Side-chain replacements in a minibinder against a DUF721 protein

A tyrosine on a helix near the target's amino terminus is the most distinctive residue of this site, with binder side chains gathered around its ring. The target is a DUF721 domain-containing protein from the Parcubacteria group, and the binder is a helical minibinder of 85 residues.

Target sequence: MLRHLGEDIKNKSYAHRASELVYSDTKLLLKVRGFLKKRRHPASDSVKSALRSGNTATIHLTSRAAASELNILRSGILKALEGMGVTTLRFTA

Starting binder: SLEDIAVDLVKSMKSLEIKKIFVDGLQAVTSSKSPKDALKALRKGKKALKKQAKKEGSSFSKKTVKKMIDFLNIAAKETIDELNQ

Computed backbone of the complex, before any changes:
């Protein structure tokens, strides 16, 4: 029995939308880790996860010390994320 | 809406690995072609979420993982209802 198209789009929509968010977070994380690895920065191992929300990227670190170190590198990290539409970085532990 | 709830769950989870497991489970459940497959995907997704949460040991993720499990149950129920129509 065929379902109403609205219901099919709705069900696929929430799975699709959640997948897009995880893909975006993954790309952000890989770019931040890549930037740090290129510079041989030890904090590359301290980057736990990333969250993209609009133009804001939030980077989760294993310690406040690592977060402070990345804050010093803020402008370099923003340049490494050029083309992704990120204008604001947050570093949290 | 279910979309808003799923988005909020992903945004509130700090662990990228838990996010990936949740989305994989959600996609497996919602793409199932039989009630048996939906229930199998549901059990696998819940087991994987619990295993990863235990491995990471973060108390602040525990509440969100419970909500993710509850959401998978809802998605499975809706998928099974659709298949039975």
């Amino acid at each position: 029995m065929l379902r109403h198209l609205g219901e099919d789009i709705k069900n696929k929509s929430y799975a699709h939308r959640a997948s897009e968010l995880v893909y975006s977070d993954t790309k952000l994380l890989l770019k931040v880790r890549g930037f740090l690895k290129k510079r041989r920065h030890p904090a590359s191992d301290s980057v736990k996860s990333a969250l993209r929300s609009g133009n804001t990227a939030t980077i989760h670190l294993t310690s406040r010390a690592a977060a402070s170190e990345l804050n010093i590198l803020r402008s370099g990290i923003l340049k490494a994320l050029e083309g992704m539409g990120v204008t604001t970085l947050r570093f949290t532990a | 809406s279910l979309e808003d709830i799923a988005v909020d769950l992903v945004k509130s989870m700090k662990s990228l690995e838990i996010k990936k497991i949740f989305v994989d489970g959600l996609q497996a459940v919602t793409s199932s072609k039989s009630p048996k497959d939906a229930l199998k995907a549901l059990r696998k997704g819940k087991k994987a979420l619990k295993k990863q949460a235990k491995k990471e040991g973060s108390s602040f993720s525990k509440k969100t993982v419970k909500k993710m499990i509850d959401f998978l149950n809802i998605a499975a129920k809706e998928t099974i209802d659709e298949l039975n129509q």

All structures and effects are computational predictions, and none is confirmed by experiment. Each design is compared with the parent sequence, the best so far, and its replacements are kept only where stated.

A6W+Q27F is expected to reduce affinity sharply. In the parent, binder A6 grazes target Y14 and binder Q27 hydrogen bonds to target S19. The variant cannot be placed reliably, perhaps because one or both aromatic groups crowd the target helix.

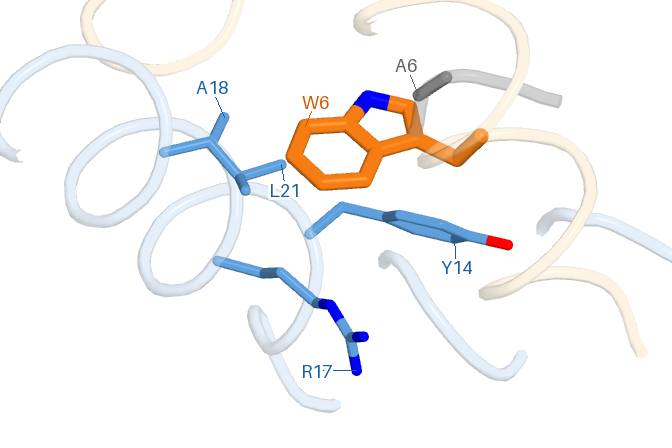
A6W near target Y14, R17, A18 and L21, with the old side chain gray, the new one orange and target residues blue. Here and below, any dashes link polar atoms that lie close in one sampled model; a bond that most other predictions lack is treated as absent in the text.

With S15N+L26I, predicted binding is essentially unchanged. Binder loop position 15 makes no lasting contact in either form, and isoleucine at 26 covers target Y14 and A15 as leucine does.

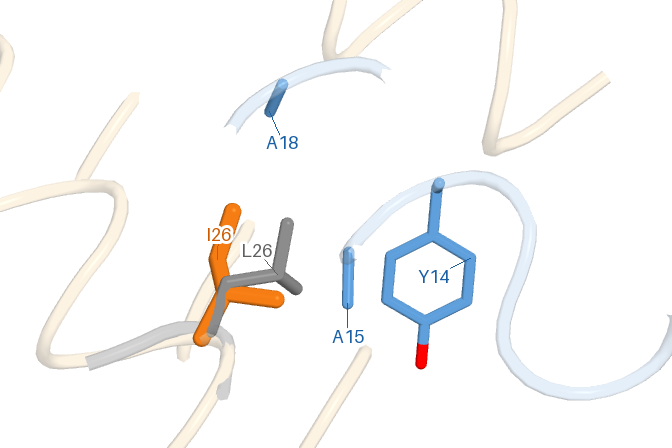
L26I beside target Y14, A15 and A18.

K14Y+K19L+F71L greatly reduces predicted binding and yields no dependable complex. In the parent, binder K14 meets target S49 and H60, binder K19 forms a salt bridge with target D25, and binder F71 rests against target Y14. Leucine cannot preserve that charge pair, although any of the replacements could contribute.

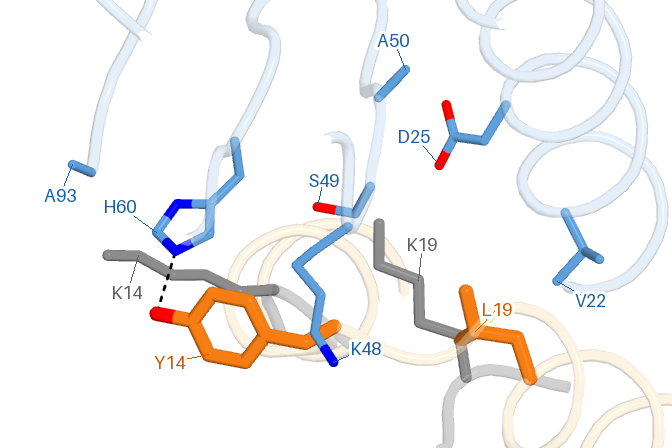
K19L and K14Y near target D25, S49 and H60.

V23A+Q27A is expected to enhance affinity and becomes the parent sequence. On the binder's second helix, position 23 goes from touching target A18, S19 and V22 to touching only A18, and position 27 gives up its hydrogen bond to target S19. Lost contacts do not explain a gain, though smaller side chains may let the helices settle together more easily.

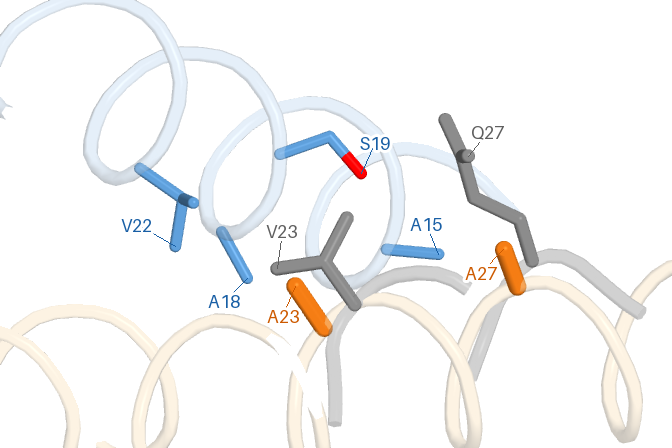
V23A+Q27A facing target A15, A18, S19 and V22.

Predicted binding is reduced by V7I+L16K. Binder position 7 still lies against target R17 and L21, but lysine at 16 loses leucine's light contact with target V22, D25, T26 and L29. The salt bridge from binder K19 to target D25 also disappears, suggesting that an added charge may unsettle this partly nonpolar patch.

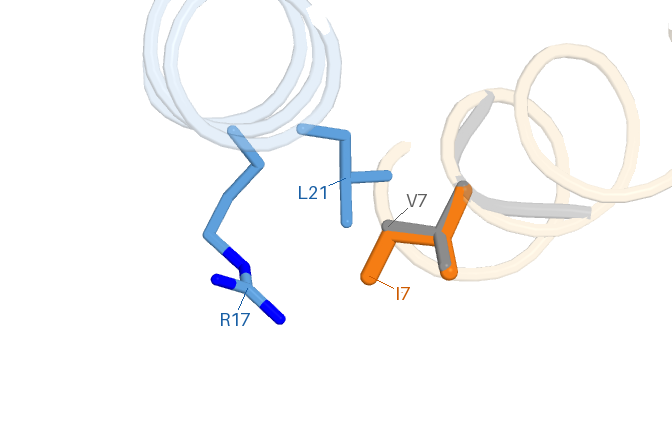
V7I near target R17 and L21, with the old binder laid onto the new pose.

For V10Y+L16R+Q85E, expected affinity falls steeply, and no reliable binding arrangement emerges. In the parent, binder V10 sits against target A18 and L21, binder L16 skims the patch around target T26, and binder Q85 hydrogen bonds to target R3. Tyrosine's bulk and the new charges are all plausible causes.

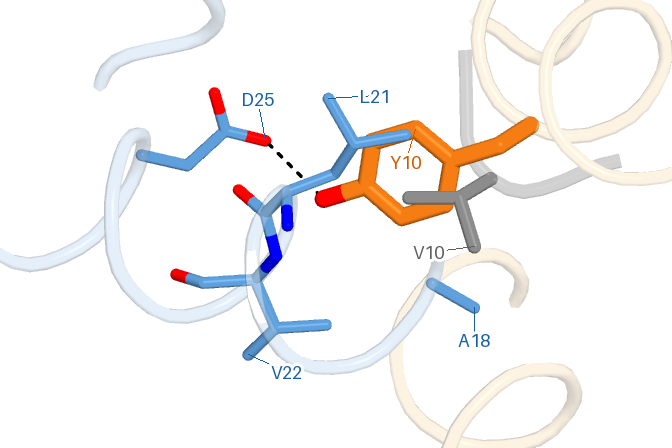
V10Y near target A18, L21, V22 and D25.

V10I+K14R improves predicted binding, and both replacements carry forward. Binder I10 offers target A18 and L21 a slightly larger nonpolar group. Where binder K14 only brushed target S49, arginine makes a backbone hydrogen bond to it, lies against and hydrogen bonds to target H60, and bonds to the backbone of target A93. Arginine's broad polar end probably suits this region, although its effect is not isolated.

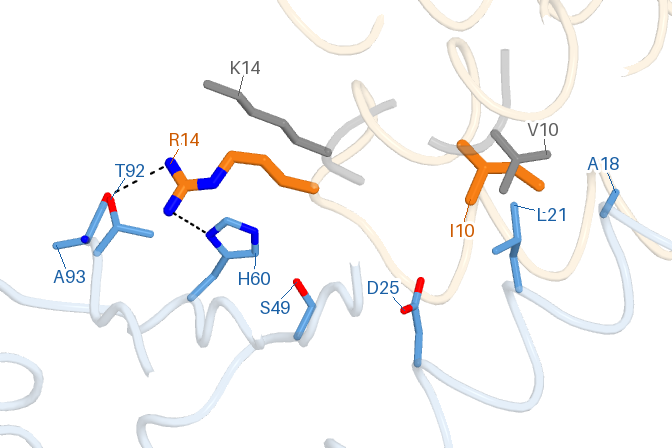
V10I+K14R with target A18, L21, S49, H60 and A93.

K11L+L26V is expected to reduce affinity. Leucine at binder position 11 cannot keep lysine's hydrogen bond to target S53, and packing on target L51 loosens. Binder V26 still reaches target Y14 and A15, but its shorter side chain may fill the space less well.

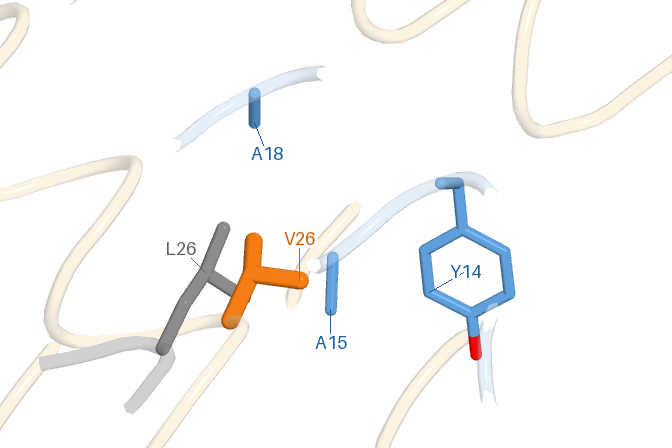
L26V beside target Y14, A15 and A18.

With L2I+L16R, predicted binding is greatly reduced. Binder I2 stays on target Y14, whereas arginine at 16 loses leucine's contact with target T26. Neighboring binder R14 also releases target S49 and H60, which points to position 16 as the likelier cause.

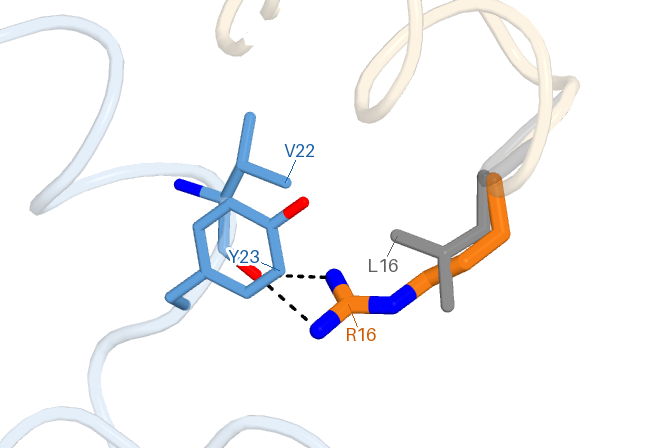
L16R near target V22 and Y23, with the old binder laid onto the new pose.

L2S+A6V+E82S is expected to enhance affinity and forms the new parent sequence. Binder S2 still touches target Y14, and binder S82 drops glutamate's hydrogen bond to target N11. Valine at 6 packs against target Y14 and A18, where alanine hardly reached the tyrosine, and this fuller packing may explain the gain. Binder E3 also gains a salt bridge to target R17, and binder L16 a backbone hydrogen bond to target S49.

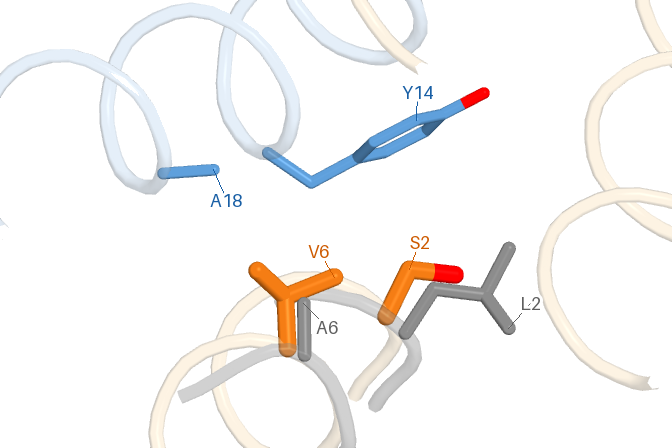
L2S and A6V beside target Y14 and A18.

A large drop in predicted binding follows L16R+K33R+E78F. Binder position 33 stays out of contact and binder F78 picks up target I9, but arginine at 16 abandons target T26, L29 and S49. Binder R14 again loses target S49 and H60, consistent with a charged side chain dislodging this part of the interface.

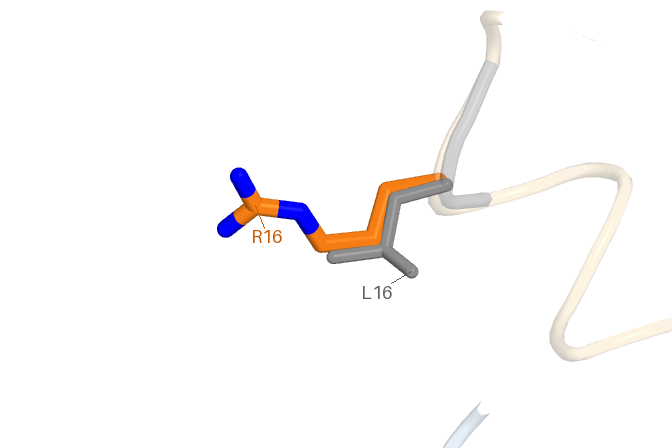
L16R, with the old binder laid onto the new pose and no target residue close enough to draw.

R14L+K19W is expected to reduce affinity severely, leaving the binder's placement uncertain. In the parent, binder R14 engages target S49, H60 and A93, while binder K19 pairs with target D25 and bonds to the backbone of target A50. Hydrophobic replacements probably cannot sustain this polar network.

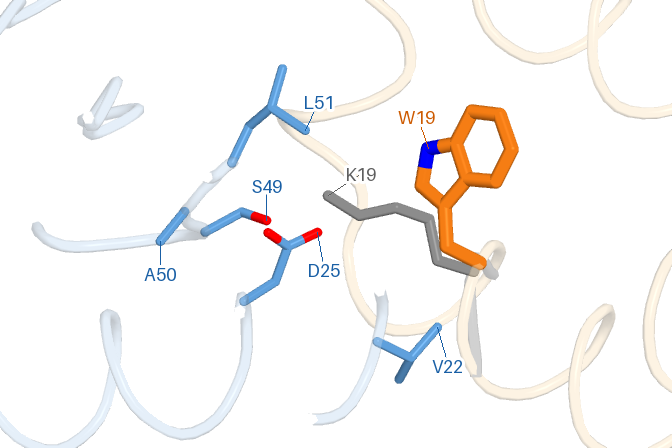
K19W near target D25, S49 and A50, with the variant laid onto the parent's pose.

Predicted binding is much weaker with L16R+A75L. On the binder's fourth helix, leucine at 75 extends beyond target Y14 to I9 and K12. Arginine at 16, however, trades target T26, L29 and S49 for a glancing contact with V22. Every design containing L16R fares far worse, which implicates it even though it never appears alone.

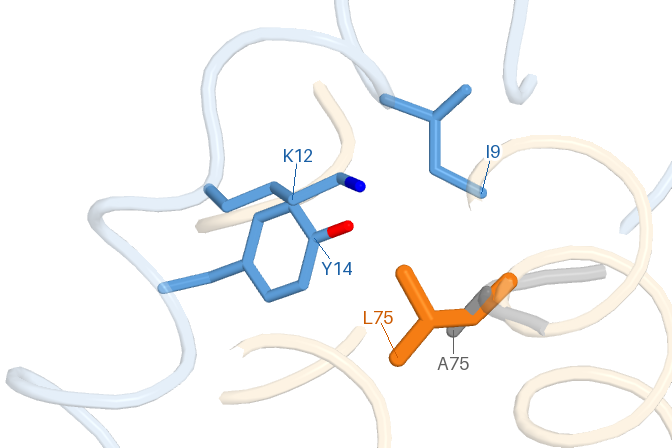
A75L near target I9, K12 and Y14, with the old binder laid onto the new pose.

V6A+D8S lowers expected affinity. Binder position 8 has no stable target contact before or after, while alanine at 6 loses target A18 and scarcely reaches Y14. This reversal supports the inference that valine contributes to the earlier gain.

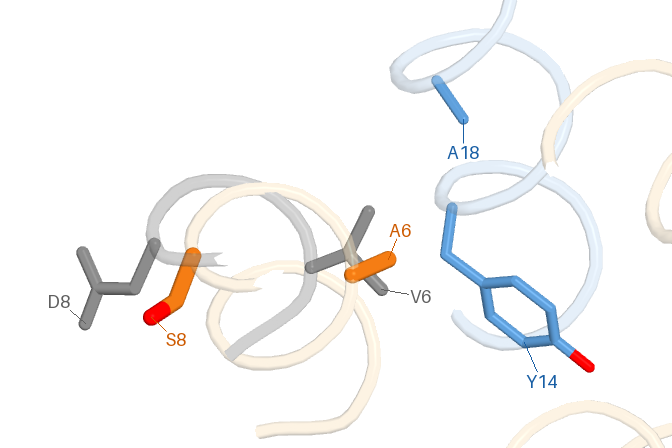
V6A+D8S with target Y14 and A18.

With K11E+L26F, predicted binding is sharply reduced, and the complex is not modelled with confidence. The parent's K11 hydrogen bonds to target S53, and its L26 covers target Y14 and A15. Charge reversal could disturb the first contact, and a rigid ring could overfill the second.

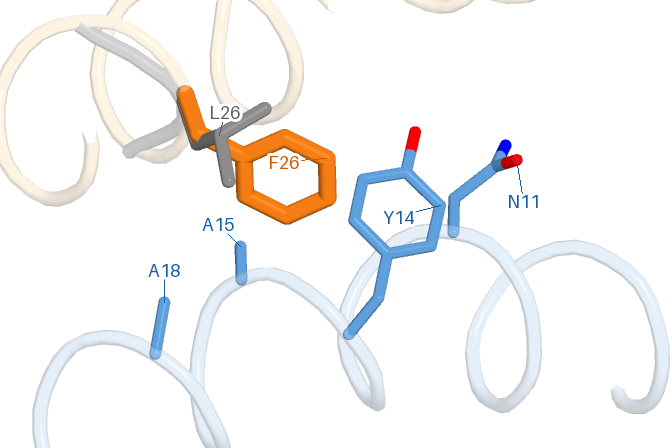
L26F near target N11, Y14, A15 and A18, with the variant laid onto the parent's pose.

L16F+T30S is expected to reduce affinity greatly. Binder F16 keeps target T26 and L29 but touches S49 without the backbone hydrogen bond. Binder S30 stays on target Y14 while exchanging A15 for K12, and binder K11 loses its bond to target S53. These modest shifts do not fully explain so large a loss.

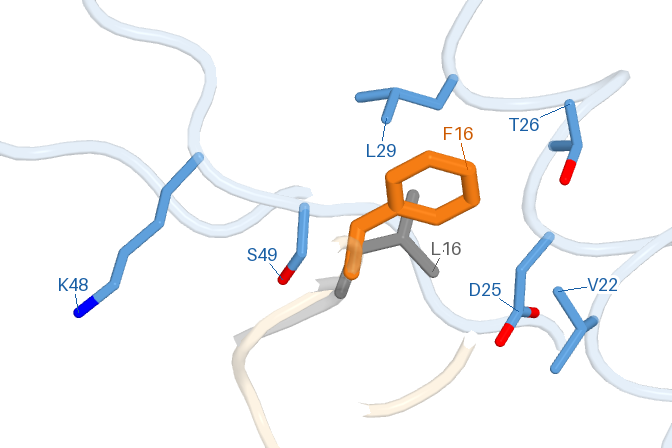
L16F among target V22, D25, T26, L29 and S49.

The best design overall is L2S+A6V+V10I+K14R+V23A+Q27A+E82S. Its predicted binding is far better than that of the starting binder, and its interface is modelled with confidence.

Final binder: SSEDIVVDLIKSMRSLEIKKIFADGLAAVTSSKSPKDALKALRKGKKALKKQAKKEGSSFSKKTVKKMIDFLNIAAKETIDSLNQ

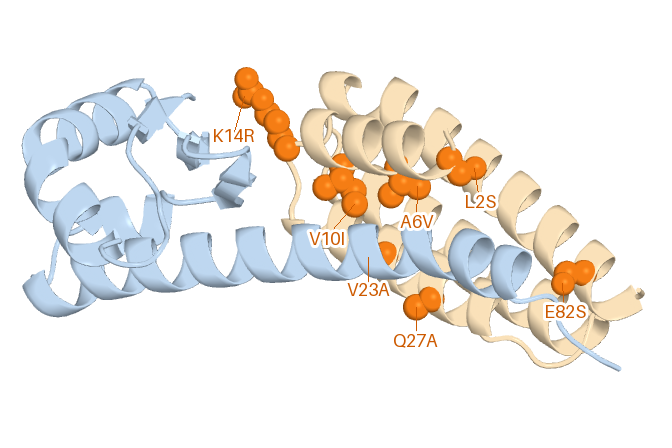
The whole final complex, with the target pale blue, the binder pale orange and side chains that differ from the start as orange spheres.

The predictions favor a binder that fits closely along the target helix carrying Y14, A15, A18, L21 and V22. Binder V6, L26, T30, F71 and A75 surround the tyrosine, with isoleucine tolerated at 26. Medium aliphatic side chains at binder positions 7 and 10 cover target L21, and alanines at 23 and 27 are favored as a pair.

Polar contacts flank this core: binder E3 with target R17, binder K11 with target S53, binder R14 with target S49, H60 and A93, and binder K19 with target D25 and A50. Leucine is preferred at binder position 16, against target T26 and L29. On the evidence of combined replacements, the predictions disfavor positive charge at 16, removal of the basic side chains at 11, 14 and 19, and new aromatic bulk at 6, 10, 16, 26 or 27.